# Side chains at the interface of a minibinder and an Aha1-like domain

The target was a Bacilli protein containing an Activator of Hsp90 ATPase homologue 1/2-like C-terminal domain. All structures and binding effects described here were computed, not measured.

Target sequence: METAADQKVIRKEVVVNAPLDFAWFAWTLGERVAIWFAPETVIDPKVGGAYELYFIPGNKNGMNTSGCKITKLEEKKELYFTWKGPDPFADVMNQENNLTEVRVHFEELGPEQTKVIVNHIGFQEDEAWAEAFEWHTNAWADVLGSLKTALETGKGDLCCQPD

Starting binder: RLATDEELDEGRRLLRRIKRIADEEGDDIARSYYRDLRRALDDVLAAPPADRRRLSKIFLVFLSFVRSFIEGHDEAAAQ

Here is the predicted structure of the unmutated complex.
């Protein structure tokens, strides 16, 4: 029987040349998340609120995190939400009692510089979970690169205070 | 596991379909998925033996994304 100490954690970080507030809004306002992460979102930024990402516009049948929720929210410091994997990993990742969790931490390095740290936890030790872990490890590198580019170029509303 | 010949053939077929959607409808999301699946297919076909399992997994995930995209597109057209 594997213990919790044997679970793998994906840890990725990026330093973005943007203020803490804009990095925070990029993760918590659905219209802003849609600029860099997934083209359609349902996000209610409160504990128990939705954190749903729809990677295929117009198709809710799969490849999305429908039903995922925010489990912790400390303004401009921490955002935790549950996760579902792409359909090839759904058998292991998308069981409602066994979802992985994404934990985002924000560290202000200066008025125009923020560190964003992602810890994705809950991957189990068998081969199917190892494949999901490897895929998500590479995917997070690409996702954080997209975030950095979008924030630093001011894509869409990312340059600006929300209304 | 390795992508089967049937899955590789599906990839070729779905690439033609999603390219047509991207071109005819000007759909930038379809274009992006076309590029991802095209690259993943080319990579697995060119792979040395040591890389085939890893590249097959990447291909199969992008195949699933494109399949889902086309499914949603076809359902919308049917309504």

The 79-residue binder sat mainly on target loops. On its third helix, Val61 nestled among the target's Pro86, Pro88, Phe89 and Trp135, while Phe65 lay against Phe55, Ile56, Met63, Pro86 and Trp135. Binder Ser64 and Ser68 added neighboring contacts, Lys57 rested on target Glu131, and Glu71 hydrogen-bonded to target Asn61. From the second helix, Ile29 and Tyr33 reached the loop around target Ile56.

This design was the first lead. Every swap below was made in the binder.

## 1. Positions 65 and 71

With leucine in place of both Phe65 and Glu71, predicted binding worsened sharply. No reliable pose emerged. Leucine offered less surface than the ring to the target's nonpolar patch and could not keep Glu71's hydrogen bond, though either swap might have been responsible.

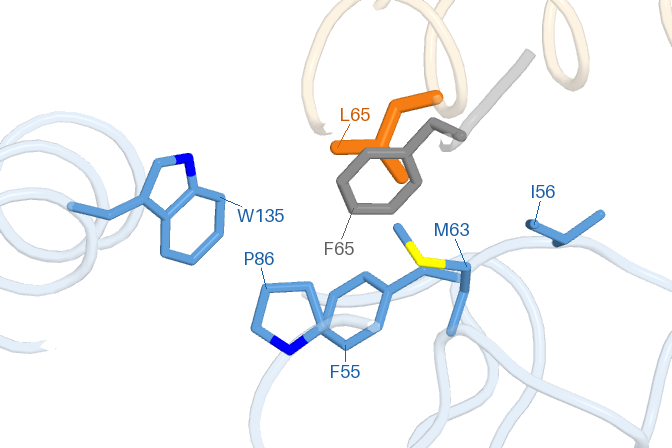
Leucine in place of Phe65 near target Phe55, Ile56 and Met63, with the old side chain gray, the new one orange and target residues blue. In every panel, a dashed line is a polar contact in that particular model; the text counts only contacts that most of the models share.

## 2. Positions 29 and 61

When serine was introduced in place of Ile29 and isoleucine in place of Val61, binding was predicted to weaken greatly. The binder's placement became uncertain. Small, polar serine plausibly lost the contact with target Pro39 and Pro57, while isoleucine may have crowded valine's niche.

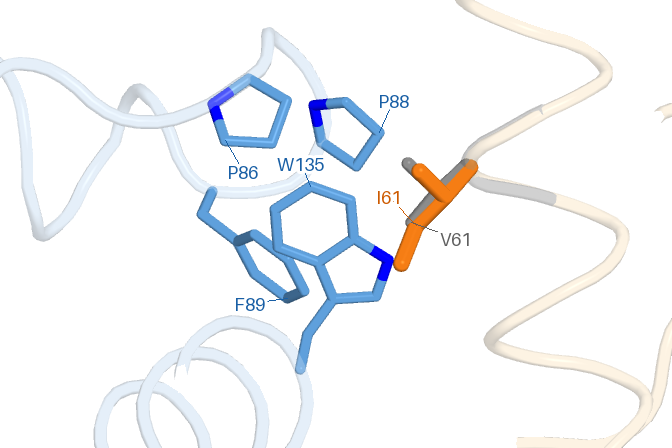
Isoleucine in place of Val61, laid onto the earlier pose, near target Pro86, Pro88, Phe89 and Trp135.

## 3. Positions 61 and 71

Carrying alanine in place of Val61 and asparagine in place of Glu71, the binder was severely impaired in modelled binding. It found no dependable pose. Alanine probably left a gap beside target Trp135, and the shorter asparagine may have fallen short of target Asn61.

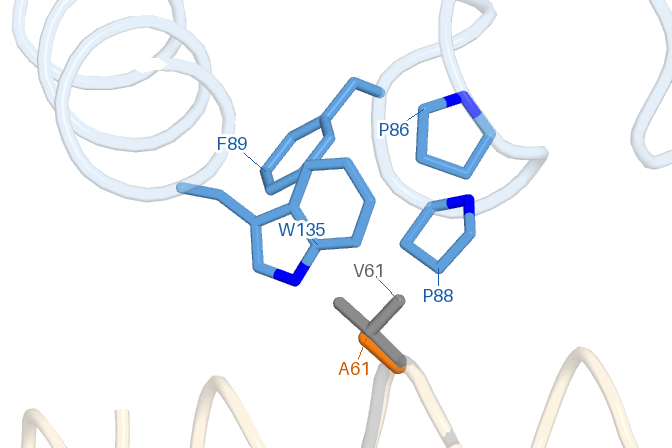
Alanine in place of Val61, laid onto the earlier pose, near target Pro86, Pro88, Phe89 and Trp135.

## 4. Positions 29 and 60

Valine in place of Ile29, with isoleucine in place of Leu60, pushed predicted binding downward. Ile29 had touched target Pro39 and Pro57, whereas Leu60 only grazed Pro88. Both swaps were conservative, and without a trustworthy pose the decline remained unexplained.

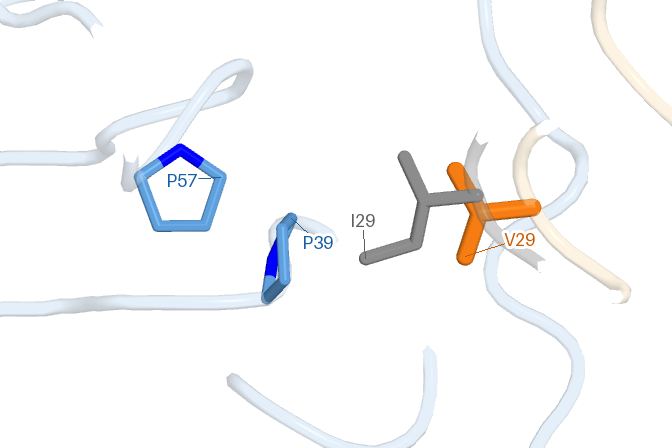
Valine in place of Ile29 near target Pro39 and Pro57.

## 5. Positions 33 and 61

The design with glutamate in place of Tyr33 and asparagine in place of Val61 was predicted to associate far less readily than the current lead. Its pose was unresolved. Tyr33 had covered target Ile56 and hydrogen-bonded to the Phe55 backbone. Both swaps put polar groups against greasy surfaces, probably shedding water without compensation.

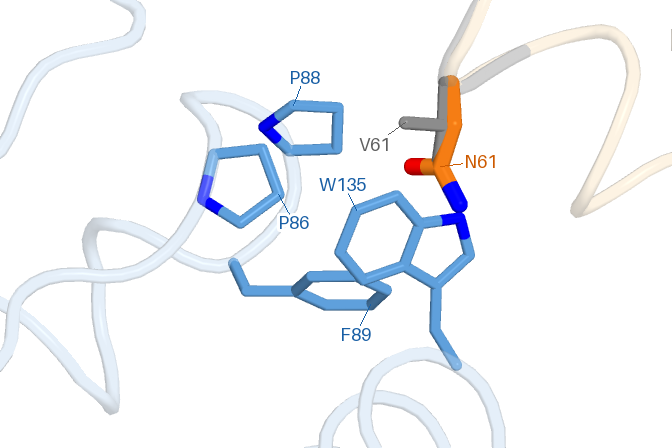
Asparagine in place of Val61, laid onto the earlier pose, near target Pro86, Pro88, Phe89 and Trp135.

## 6. Positions 33 and 65

With tryptophan in place of Tyr33 and isoleucine in place of Phe65, computed binding worsened greatly. No convincing complex formed. Both original rings had touched target Ile56, and a bulkier ring beside a shorter, branched chain may have fitted that loop poorly.

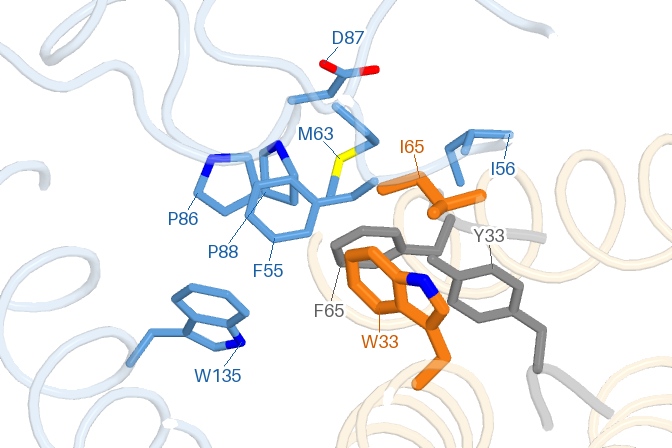
Tryptophan in place of Tyr33 and isoleucine in place of Phe65, with target Phe55, Ile56, Met63 and Trp135.

## 7. Positions 54 and 65

Once proline stood in place of Arg54 and isoleucine in place of Phe65, binding was expected to weaken markedly. The pose was again doubtful. Arg54 had only brushed target Glu134, but proline lacks a backbone amide hydrogen and could have disturbed the third helix, compounding the loss of the ring.

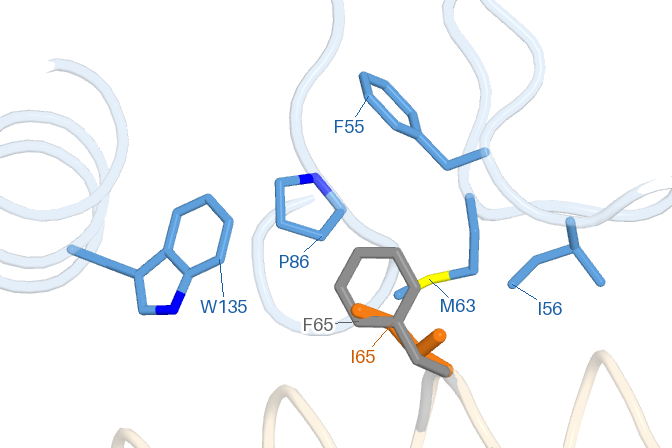
Isoleucine in place of Phe65, laid onto the earlier pose, near target Phe55, Ile56, Met63 and Trp135.

## 8. Positions 61 and 65

Carrying leucine in place of Val61 and tyrosine in place of Phe65, the binder was heavily impaired in predicted binding. It could not be placed reliably. Both original residues had met target Pro86 and Trp135, so enlarging them together may have overfilled that space.

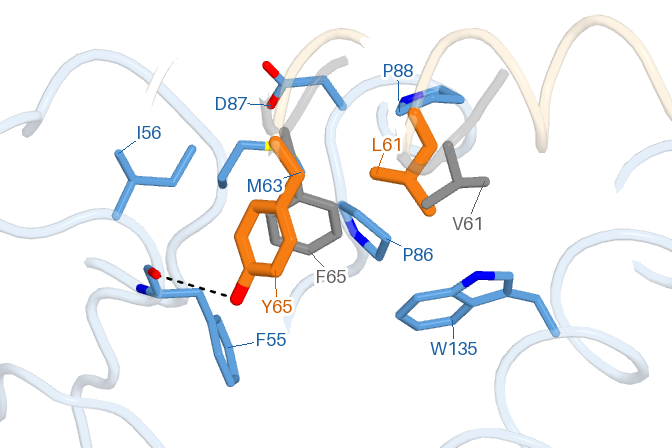
Leucine in place of Val61 and tyrosine in place of Phe65, with target Met63, Pro86, Pro88 and Trp135.

## 9. Positions 28 and 57

Glutamate in place of Asp28, with leucine in place of Lys57, pushed predicted binding strongly upward. Position 28 had no steady target contact before or after. Leu57 kept lysine's contact with target Glu131 and also reached Phe89, plausibly extending the nonpolar patch around binder Val61.

The pose shifted too. Binder Arg53 gained a salt bridge to target Glu134, and the Arg1 backbone hydrogen-bonded to Glu131. Meanwhile, binder Ile29 left target Pro39, Phe65 left Pro86, and Glu71 lost its hydrogen bond. Although neither swap was tested alone, both were carried forward in the new lead.

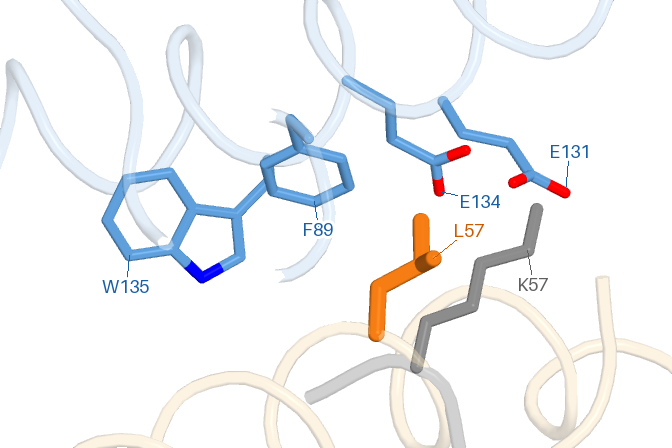
Leucine in place of Lys57 near target Phe89, Glu131, Glu134 and Trp135.

## 10. Positions 54 and 65

The design with glycine in place of Arg54 and leucine in place of Phe65 was modelled to associate far less readily than the current lead. No credible pose remained. Arg54 had been marginal to the interface, but glycine may have loosened the helix, and leucine may have covered target Phe55, Ile56 and Met63 poorly.

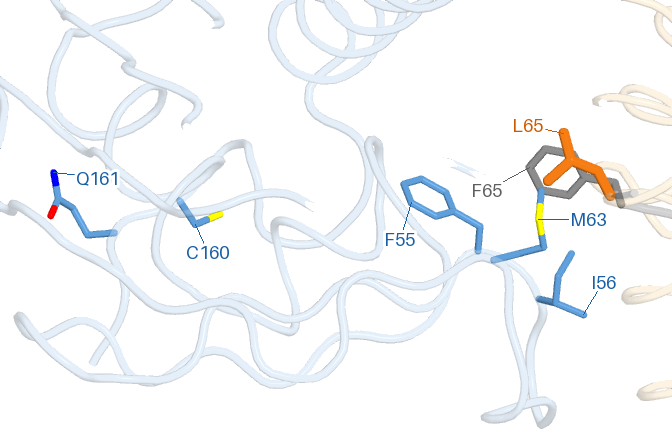
Leucine in place of Phe65 near target Phe55, Ile56 and Met63.

## 11. Positions 57 and 61

With arginine in place of Leu57 and phenylalanine in place of Val61, predicted binding worsened steeply. The docking became uncertain. Both original residues had touched target Phe89, which presumably gained little from a charged neighbor, and the new ring was probably too large for valine's niche.

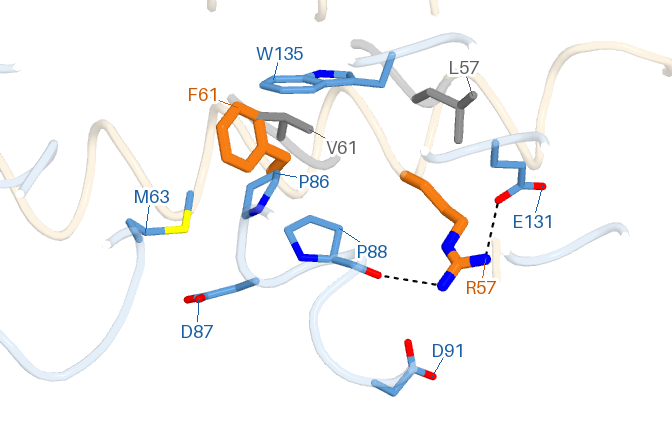
Arginine in place of Leu57 and phenylalanine in place of Val61, with target Pro86, Pro88, Glu131 and Trp135.

## 12. Positions 53 and 54

When histidine was introduced in place of Arg53 and lysine in place of Arg54, binding was predicted to stay about the same. His53 traded the salt bridge with target Glu134 for a hydrogen bond to Glu131, while Lys54 settled against Glu134. Binder Ser32, Tyr33 and Arg35 also gained contacts with the target's tail. This acidic edge seemed to accept different polar partners, and the current lead stayed.

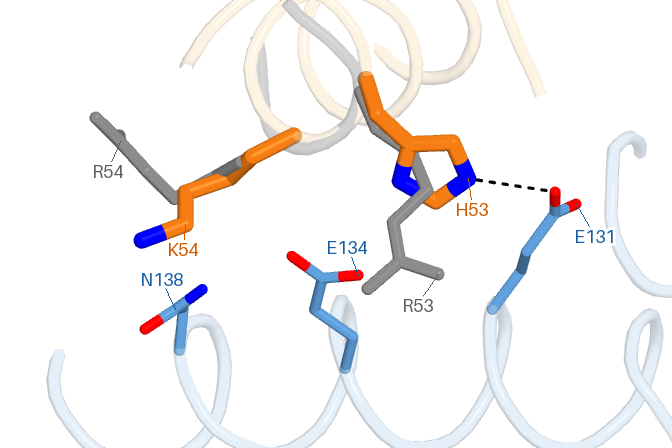
Histidine in place of Arg53 and lysine in place of Arg54 near target Glu131, Glu134 and Asn138.

## 13. Positions 61 and 69

Carrying isoleucine in place of Val61 and methionine in place of Phe69, the binder was greatly impaired in computed binding. Ile61 kept target Pro88 and Trp135 but lost Pro86 and Phe89, and binder Phe65 slipped off target Phe55. Position 69 only skimmed target Ile56 either way. Isoleucine's extra carbon may have prevented close seating, despite new polar contacts elsewhere.

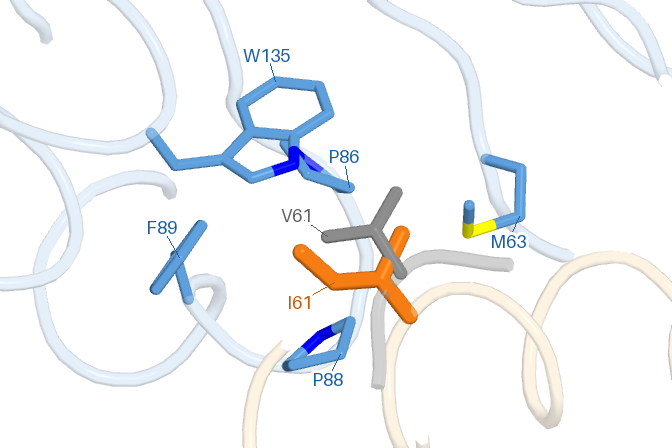
Isoleucine in place of Val61 near target Pro86, Pro88, Phe89 and Trp135.

## 14. Positions 33 and 65

Phenylalanine in place of Tyr33, with methionine in place of Phe65, pushed predicted binding upward. Phe33 kept the contact with target Ile56, and the hydroxyl it lacked had no steady target partner in the current lead. Met65 held target Ile56 and Met63 but gave up Phe55. Binder Ile29 now met target Pro57, and Phe69 closed on Ile56.

Unbranched, flexible methionine may have let the helices settle in a way that leucine, isoleucine and tyrosine had not, though the credit could not be divided between the swaps. Both were kept in the new lead.

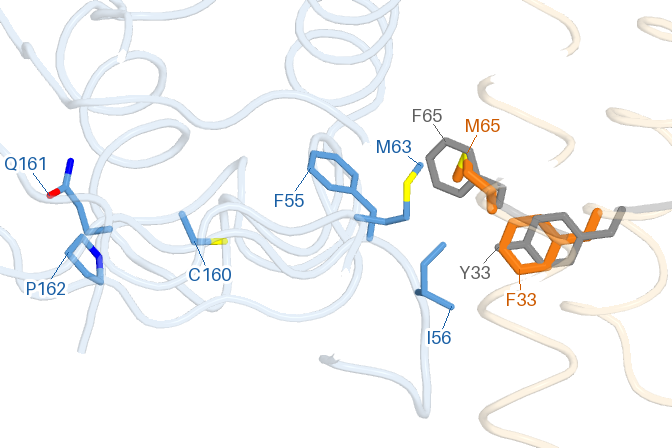
Phenylalanine in place of Tyr33 and methionine in place of Phe65 near target Phe55, Ile56 and Met63.

## 15. Positions 61 and 72

The design with phenylalanine in place of Val61 and alanine in place of Gly72 was predicted to associate far less readily than the current lead. Phe61 reached target Met63 but lost Pro88 and Phe89. Binder Ile29 left target Pro57, while Arg53 and Leu57 lost Glu134, suggesting that the ring displaced the binder. New contacts, including Ala72 with target Asn59, apparently did not compensate.

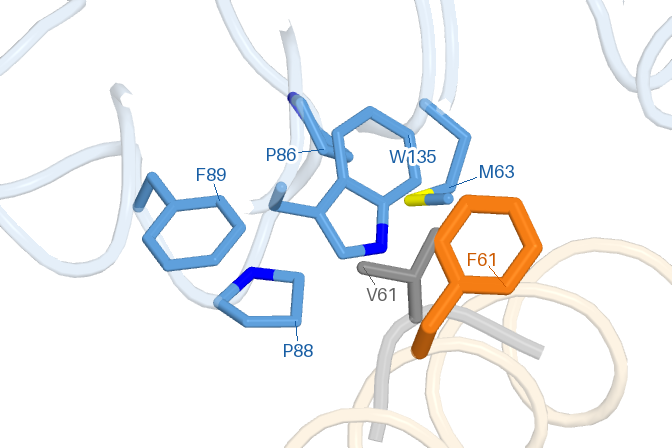
Phenylalanine in place of Val61 near target Met63, Pro86, Pro88, Phe89 and Trp135.

## 16. Positions 57 and 71

With alanine in place of Leu57 and lysine in place of Glu71, modelled binding worsened sharply. Leucine had by now spanned target Phe89, Glu131 and Glu134, whereas alanine made no lasting contact. The binder adopted a different pose, with position 71 moving from target Asn59 to Asn138. Losing leucine's bulk may have removed an anchor.

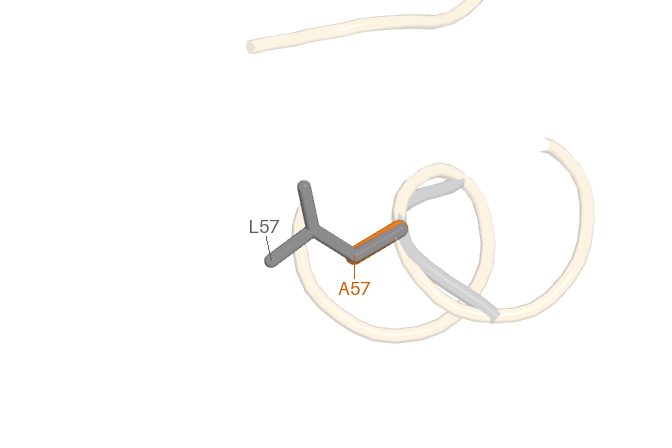
Alanine in place of Leu57, with the old binder laid onto the new pose and no target residue close enough to draw.

## What this target wants from a binder

Design 14 was the best overall, carrying Glu28, Phe33, Leu57 and Met65. Its interface was confidently modelled, and its predicted binding was far better than at the start.

Final binder: RLATDEELDEGRRLLRRIKRIADEEGDEIARSFYRDLRRALDDVLAAPPADRRRLSLIFLVFLSMVRSFIEGHDEAAAQ

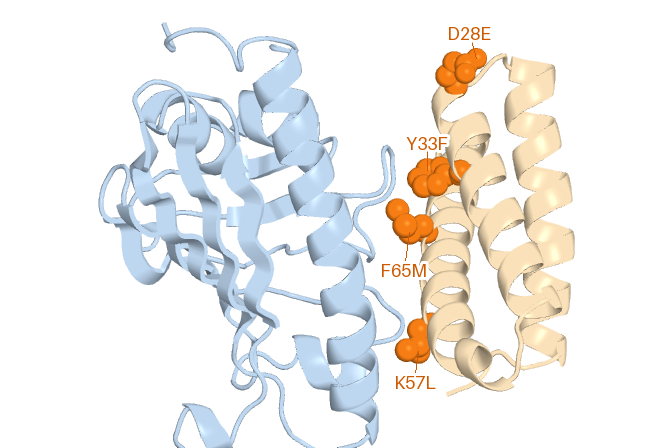
The final complex, with the target pale blue, the binder pale orange and side chains that differ from the start as orange spheres.

The predictions favored a closely fitted nonpolar face. Compact valine at binder position 61 sat among target Pro86, Pro88, Phe89 and Trp135, with leucine at 57 extending the patch. Flexible methionine at 65 and phenylalanines at 33 and 69 gathered around target Ile56, beside isoleucine at 29 on Pro57. Small serines at 64 and 68 lay against the loops, and Arg53 paired with target Glu127 and Glu134 at an edge that tolerated other polar residues.

The predictions disfavored every tested replacement of Val61, branched aliphatic chains or tyrosine at 65, smaller residues at 29, alanine or arginine at 57, and proline or glycine at 54. Because swaps always came in pairs, these preferences remained inferences, best supported where they recurred with different partners.